Reading an antibody interface with a glutaredoxin domain-containing protein

Target, a glutaredoxin domain-containing protein from Cytophagales: MQKLKPLLYGTDWCPKTTGFRNYFQLMGISYEYFNVEKDPDAEQAVKDMNNGKIKFPMVVIGEKKLKNPSIQDLNIALNSYGLLTQEAE

Starting binder, an antibody Fv: VH: QVQLVQSGAEVKKPGASVKVSCKASGYTLIDEYIEWVRQAPRQGLEWMGEIFAFDATTRLNQKFKDRVTMTRDTSTSTVYMELSSLRSEDTAVYYCARSDDETDDEYWGQGTLVTVSS VL: DIVMTQTPLSLSVTPGQPASISCRSSQSLLFSDGSVFFYWYLHKPGQPPQLLIYEVSNRASGVPDRFSGSGSGTDFTLKISRVEAEDVGVYYCMQSSKEQATFGGGTKVEIK

This is the structural model for those sequences.
């Protein structure tokens, strides 16, 4: 059964978008990244979620849509979907 | 409440480097941007770049890309901007700034004068 | 890079009179959703810059309602309905809609 993947929307030049990509990699979380400047479908998805406004980074986890979340809010959402693994201890 | 306190004025010779600090107080520097902006005498404002404090990823003005380094120390809630290979035109007041997402305000450091002279 | 061109370069305004500052970008700043990351700042000597207007038309906290911003695409305007002595300084537009954020060249406002 395929594991739920967070969807990350942003741009290649946004430091927070890059920071979230690095965070997912560090935590071993499989995710998909969509560049809203290069992918019209990704741009439309962000518009539909934001009542027509773009907010970077945007993170979708299952039913939750996080608009420019803090790291704390991101972790709450990840944990609620069982995507955070505990550190080795 | 939120304050950004910058390091003091510096006098440098051409070819040297300068490292300006920007210490946040009133909160822990976790997952926000710190912007760097400068103003040379009789010139306009110039954006130098920004750092995402969480993991130190940056967006830099291409003009300075080879000479500027931005870093942070989360244990002291401090960010740094280092400009190398200084020239006389780098004489300026350097500012750090952050936005407050809750109030849509910006908080600015007091500025750091860097003077580059022979 | 996006060039931000301000006009006029300077204004001398009688107190209580209106002032208008234009900023033109070399490219459209619109995202497909209509968002524009465009800002107005006031910089007084001896002080850090002060944010006046964010996202084209929204006044920052504590900014008097005599300041208003408007525009879209490439043309943006800051209006001061009644200039006061405390409004003296250099006004800058700024965009952060692209990888390279840029400021305009500035408009100096003086009382006369």
């Amino acid at each position: 059964m395929q594991k739920l993947k967070p969807l990350l929307y942003g741009t290649d030049w946004c430091p927070k978008t890059t920071g979230f990509r690095n965070y997912f990699q560090l935590m071993g979380i499989s995710y998909e990244y969509f560049n809203v400047e290069k992918d019209p479908d990704a741009e439309q998805a962000v518009k539909d979620m934001n009542n027509g406004k773009i907010k970077f980074p945007m993170v979708v986890i299952g039913e939750k849509k996080l608009k420019n979340p803090s790291i704390q809010d991101l972790n709450i959402a990840l944990n609620s979907y069982g995507l955070l693994t505990q550190e080795a201890e | 409440q939120v304050q950004l306190v910058q390091s003091g004025a510096e006098v440098k010779k051409p070819g040297a480097s300068v490292k300006v600090s920007c210490k946040a107080s009133g909160y822990t520097l976790i997952d926000e941007y710190i912007e760097w902006v400068r103003q040379a005498p009789r010139q306009g404002l110039e954006w130098m770049g920004e750092i995402f404090a969480f993991d130190a990823t940056t967006r830099l003005n291409q003009k300075f890309k080879d000479r500027v380094t931005m870093t942070r120390d989360t244990s002291t809630s401090t960010v740094y901007m280092e400009l190398s290979s200084l020239r006389s035109e780098d004489t300026a007041v350097y500012y750090c700034a952050r936005s407050d997402d809750e109030t849509d305000d910006e908080y600015w450091g007091q500025g750091t004068l860097v003077t580059v002279s022979s | 890079d996006i060039v931000m061109t301000q006009t006029p370069l300077s204004l001398s305004v009688t107190p209580g009179q209106p002032a208008s500052i234009s900023c033109r970008s070399s490219q459209s700043l619109l995202f497909s959703d209509g968002s524009v990351f465009f800002y107005w700042y006031l910089h007084k000597p001896g002080q850090p810059p002060q944010l006046l207007i964010y996202e084209v038309s929204n006044r920052a906290s504590g900014v008097p309602d005599r300041f208003s911003g408007s525009g879209s695409g490439t043309d943006f305007t800051l209006k001061i309905s009644r200039v006061e002595a405390e409004d003296v300084g250099v006004y800058y537009c700024m965009q952060s809609s692209k990888e390279q954020a840029t400021f305009g060249g500035g408009t100096k406002v003086e009382i006369k």

The prefixes H: and L: mark the binder's heavy and light chains, and target residues have no prefix. Numbering is sequential along each chain. All structures and binding outcomes here are computational estimates, and none has been measured.

At the start, the heavy chain covers the helical stretch from P15 to Y23, along with S70 and I71. The light chain meets E43, K47 and the loop from G52 to F56. Both chains touch W13.

1. H:D31T and L:S96I come together. In CDR-H1, H:D31 rests against S70 and I71 and hydrogen-bonds to the I71 backbone, while L:S96 in CDR-L3 only grazes W13. Is binding preserved? No, it is predicted to fall sharply, and no reliable pose emerges. Threonine may miss the backbone bond, or isoleucine may crowd W13, but their effects cannot be separated. The start remains the working design.

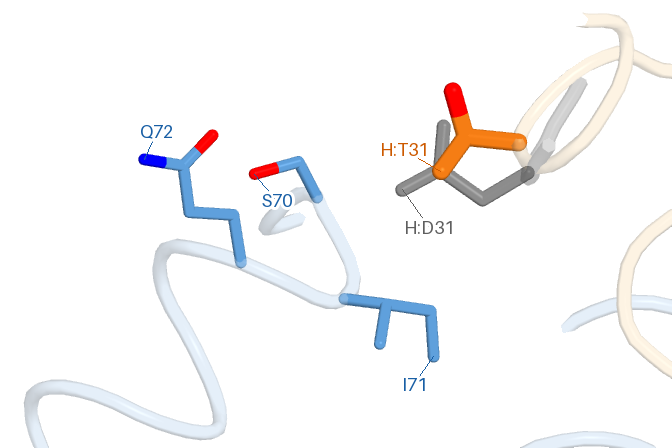
H:D31T is overlaid on the earlier pose near S70, I71 and Q72, with the old side chain gray, the new one orange and target residues blue. Only one of the repeated predictions is pictured each time, with dashes for its possible hydrogen bonds; the text follows the consensus of the predictions, so the two can differ.

2. H:Y33W replaces a CDR-H1 tyrosine that lies against P15 and K16 and bonds to the K16 backbone. Does it strengthen binding? No, predicted binding gets weaker, so tyrosine stays. The design cannot be placed with confidence, but the larger indole may be too bulky beside P15.

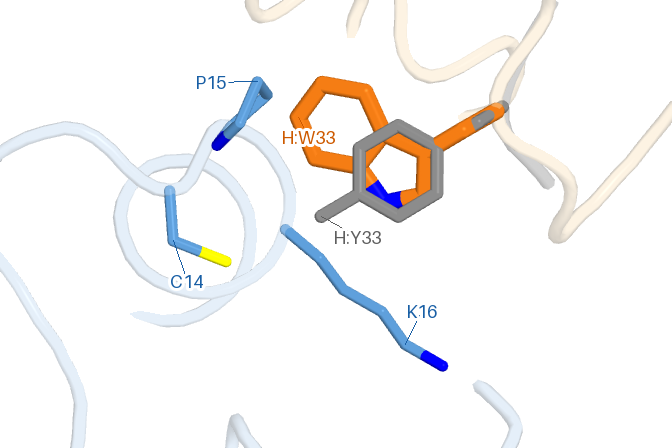
H:Y33W is overlaid on the earlier pose beside C14, P15 and K16.

3. H:F52D changes a CDR-H2 phenylalanine that covers P15, K16 and G19. Where does this stand relative to the working design? Far behind in predicted binding, and it is dropped. There is no dependable pose to inspect. Proline and glycine probably offer a surface suited to a broad nonpolar ring, which a short, charged aspartate cannot replace.

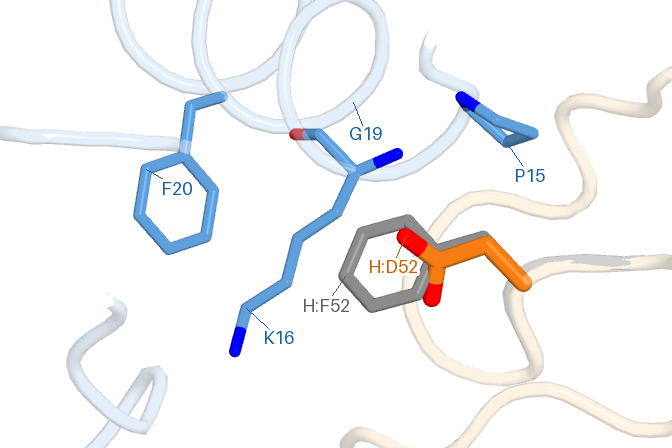
H:F52D is overlaid on the earlier pose with P15, K16, G19 and F20.

4. L:E99A shortens a CDR-L3 glutamate that leans on W13. Is binding preserved here? No, it is predicted to be reduced, and glutamate stays. The new contacts are uncertain, though alanine plausibly lacks the reach to meet the tryptophan ring.

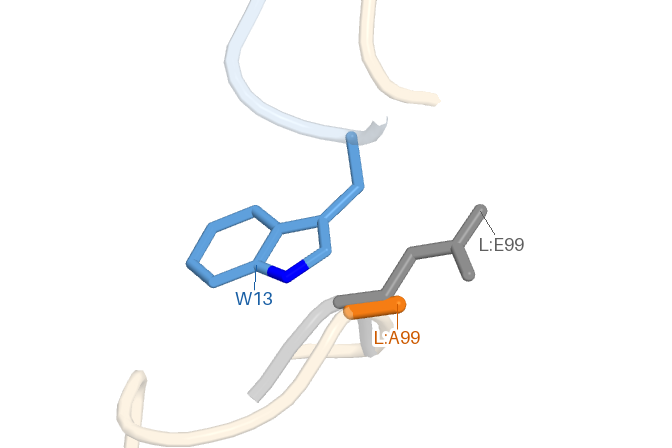
L:E99A is shown beside W13.

5. L:S35N alters a CDR-L1 serine that just brushes K53 and I54. Does this strengthen binding? Yes, predicted binding improves, and this becomes the working design. L:N35 has no stable target contact itself. Nearby, L:F31 picks up E37 and L:F37 picks up F56, while L:D33 loses its packing against I54. The benefit may therefore be indirect, through the way the loop settles.

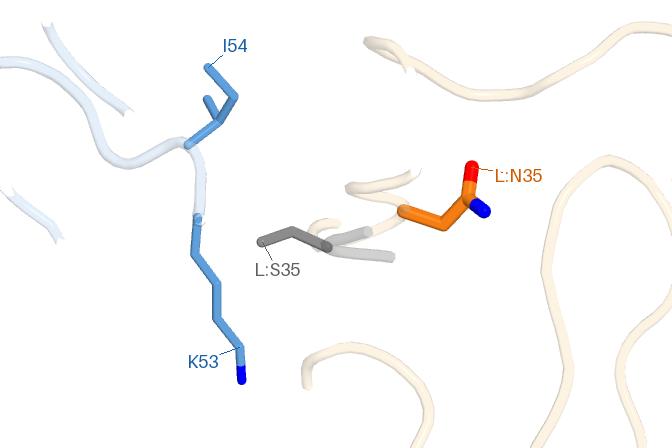
L:S35N is shown near K53 and I54.

6. H:D55N puts an amide in place of a CDR-H2 carboxylate that hydrogen-bonds to N22. Where does it stand against the working design? Far ahead in predicted binding, and it is carried forward. H:N55 sits against G19 and bonds to its backbone. Elsewhere, H:F52 gains packing with F20, L:D33 with K47 and L:N35 with K53. Asparagine can donate a hydrogen bond to a backbone carbonyl, as a charged aspartate cannot, which may let the loop lie closer to the helix.

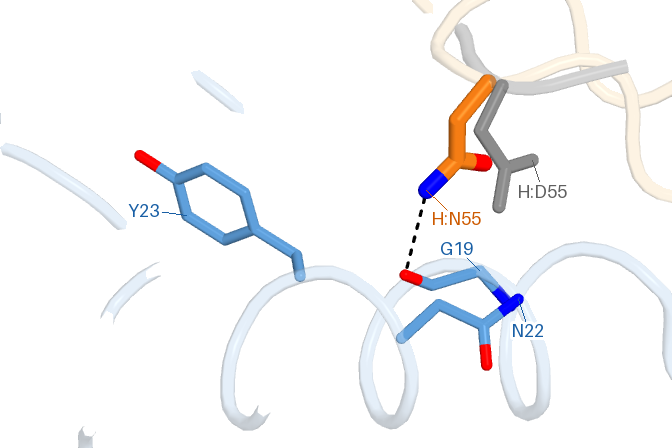
H:D55N is shown with G19, N22 and Y23.

7. L:K98Y replaces a CDR-L3 lysine in faint contact with W13 and E37. Does binding survive the substitution? It is predicted to be greatly reduced, so lysine stays. No convincing pose results, and such faint contacts do not explain so large a loss. The ring may crowd the site, or the positive charge near E37 may be missed.

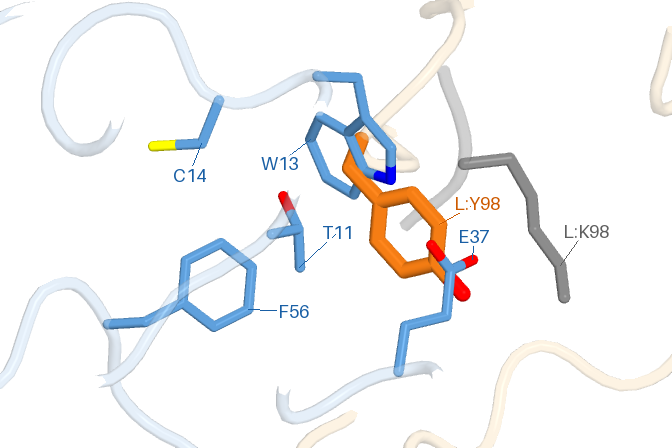
L:K98Y is overlaid on the earlier pose near W13, E37 and F56.

8. H:N55D restores aspartate where asparagine bonds to the G19 backbone, and L:N35T replaces the residue now touching K53. Does the pair strengthen binding? No, computed binding gets much weaker, and both asparagines stay. H:D55 bonds to N22 again, L:T35 meets I54, and H:T57 loses its bond to the P15 backbone. Design 6 suggests that the aspartate is costly, although the threonine's share is unknown.

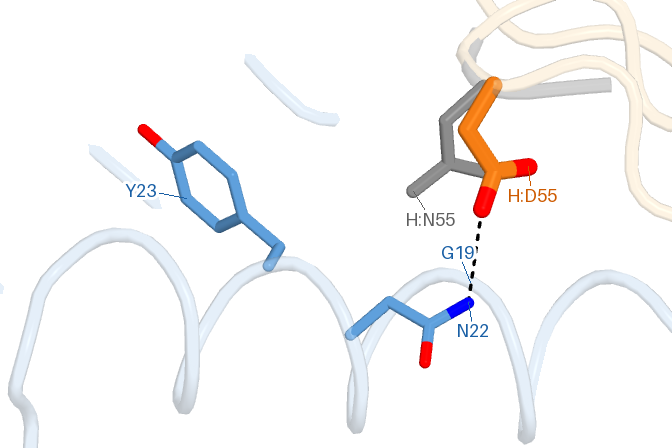
H:N55D is shown with G19, N22 and Y23.

9. H:L29F and H:Y33L both fall in CDR-H1. H:L29 has no lasting target contact, whereas H:Y33 touches P15 and K16 and bonds to the K16 backbone. How does this design compare with the working one? It comes out ahead in predicted binding, and both substitutions are kept. H:F29 still has no stable target contact, and H:L33 touches only P15. H:D31 now bonds to K16 through its own backbone, H:I30 takes over its packing against I71, and L:N35 lets go of K53. A smaller residue at H:33 may allow the loop to resettle, but H:F29 could also reshape it from within, so neither earns the credit alone.

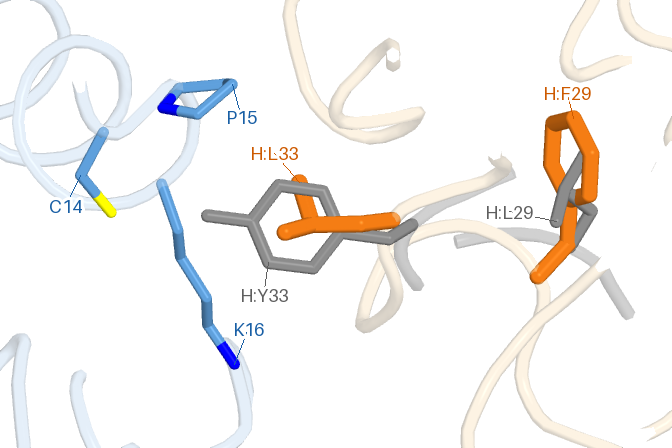
H:Y33L and H:L29F are shown with C14, P15 and K16.

10. H:F52H changes the ring that now spans P15, K16, G19 and F20. Is binding preserved with histidine? No, the predicted loss is large, and phenylalanine stays. No trustworthy pose is available. Being aromatic seems insufficient here, perhaps because histidine is smaller and more polar.

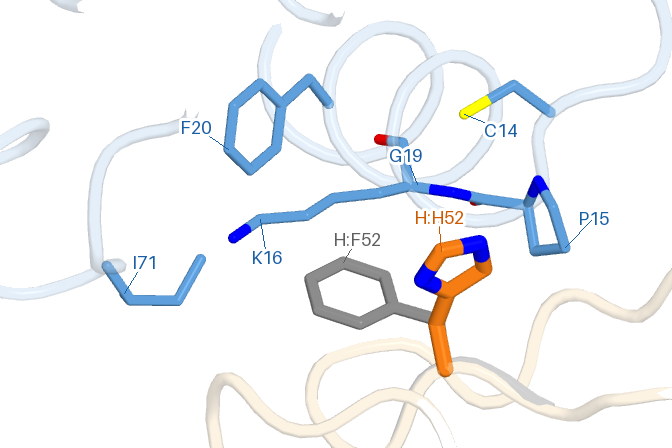
H:F52H is overlaid on the earlier pose among P15, K16, G19 and F20.

11. L:S32H replaces a CDR-L1 serine that hydrogen-bonds to E43 and K47, with its backbone also bonding to E43. Does histidine strengthen binding? No, predicted binding stays about the same, and the working design keeps serine. L:H32 lies against E37 and E43 and bonds to E43, but the K47 and backbone bonds are gone. The added packing may roughly repay that loss.

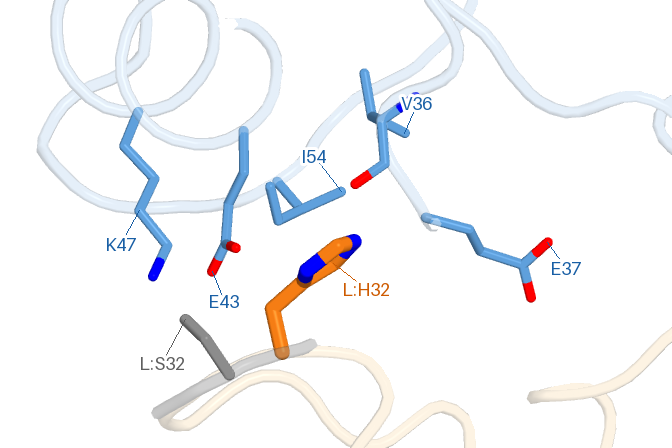
L:S32H is shown near E37, E43 and K47.

12. H:T57D is paired with L:S97I. In CDR-H2, H:T57 nestles against P15, T18 and G19 and bonds to the P15 backbone, while L:S97 in CDR-L3 skims W13. Where does the pair stand relative to the working design? Far behind in modelled binding, so neither is kept. H:D57 still touches P15 and T18 but bonds instead to N22 and the G19 backbone, and L:I97 only grazes W13 and E37. L:S32 now bonds to K47 through its backbone, and L:D33 gains K53 and I54. The contacts do not clearly explain the loss. Burying a charge against the helix may be costly, though isoleucine could also contribute.

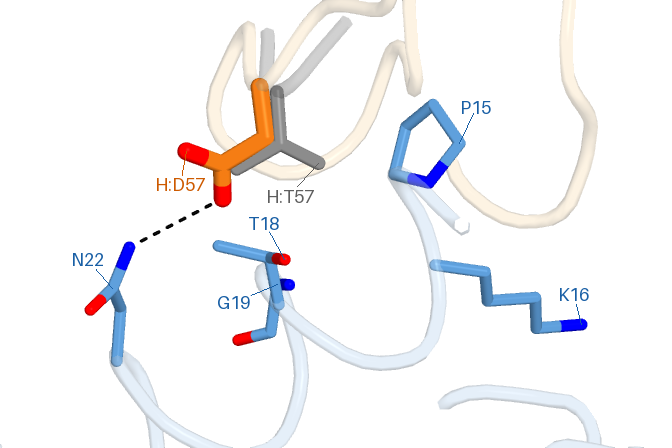
H:T57D is shown with P15, T18, G19 and N22.

13. H:F52V puts a small hydrophobic side chain in place of the ring over P15, K16, G19 and F20. Is binding preserved this time? No, it is predicted to drop steeply, and the substitution is discarded. Valine reaches only P15 and K16. H:F54 picks up G19 and F20, but H:D31 loses its bonds to K16 and I71, and L:S32 loses its side-chain bond to E43. Together with designs 3 and 10, this suggests that the position needs breadth as well as nonpolar character.

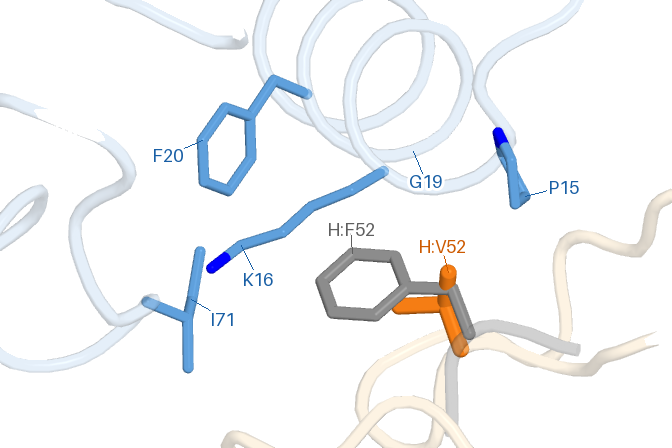
H:F52V is shown with P15, K16, G19, F20 and I71.

14. H:D101T changes a CDR-H3 aspartate that hydrogen-bonds to N68. Does it strengthen binding? No, computed binding is about level, and aspartate is retained. Threonine makes only glancing contact with N68, so the bond appears to add little, perhaps because water can take its place.

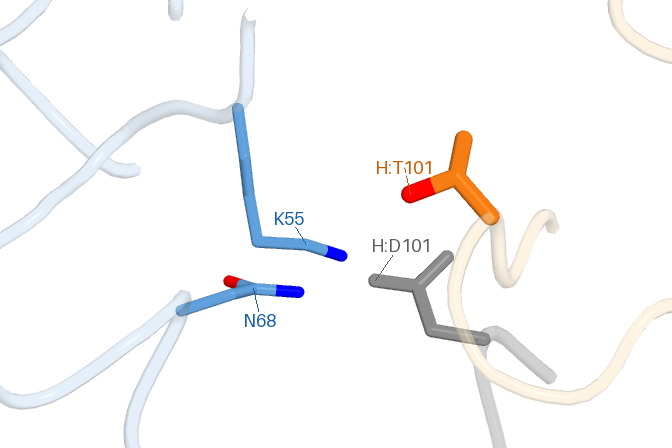
H:D101T is shown near K55 and N68.

15. H:E50K reverses the charge of a CDR-H2 residue touching P15, while H:D101S replaces the aspartate bonded to N68. Where does this design stand? Far behind the working design in predicted binding, and both substitutions are dropped. Its pose is unresolved. Since H:101 tolerates threonine, suspicion falls on the lysine, which might crowd P15 or repel K16, but neither substitution is tested alone.

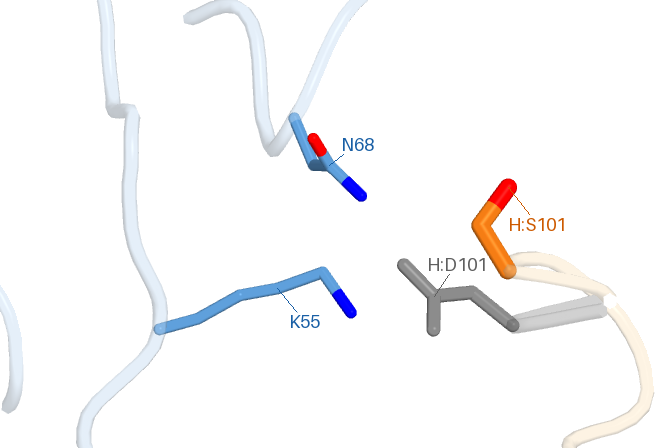
H:D101S is overlaid on the earlier pose near K55 and N68.

The best overall is design 9, which carries L:S35N, H:D55N, H:L29F and H:Y33L. It is predicted to bind far better than the start, and its interface is modelled with confidence.

Final binder: VH: QVQLVQSGAEVKKPGASVKVSCKASGYTFIDELIEWVRQAPRQGLEWMGEIFAFNATTRLNQKFKDRVTMTRDTSTSTVYMELSSLRSEDTAVYYCARSDDETDDEYWGQGTLVTVSS VL: DIVMTQTPLSLSVTPGQPASISCRSSQSLLFSDGNVFFYWYLHKPGQPPQLLIYEVSNRASGVPDRFSGSGSGTDFTLKISRVEAEDVGVYYCMQSSKEQATFGGGTKVEIK

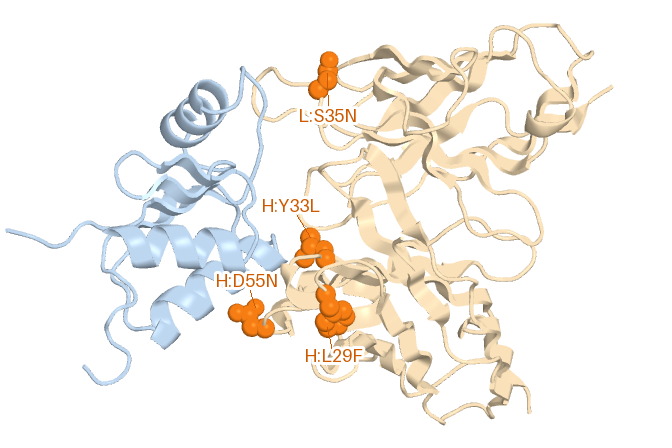
The whole final complex shows the target in pale blue, the binder in pale orange and the side chains that differ from the start as orange spheres.

The predictions favor a close fit of CDR-H2 against the helix from P15 to Y23. That means a broad nonpolar ring at H:52 and a neutral amide at H:55 that can bond to the G19 backbone, flanked by H:F54 against Y23 and I71 and by H:T57 at the P15 backbone. In CDR-H1, they favor leucine at H:33 together with phenylalanine at H:29, with H:D31 bonding to K16 and I71. On the light chain, L:F31 and L:F37 cover I54 and F56, and the preferred residues nearby are asparagine at L:35, lysine at L:98 and glutamate at L:99, which reaches W13. There is room for histidine at L:32 or threonine at H:101.

The predictions disfavor smaller or more polar residues at H:52, aspartate at H:55, tryptophan at H:33, tyrosine at L:98 and alanine at L:99. Threonine at H:31, lysine at H:50, aspartate at H:57 and isoleucine at L:96 or L:97 also call for caution, though the evidence against them comes only from paired substitutions.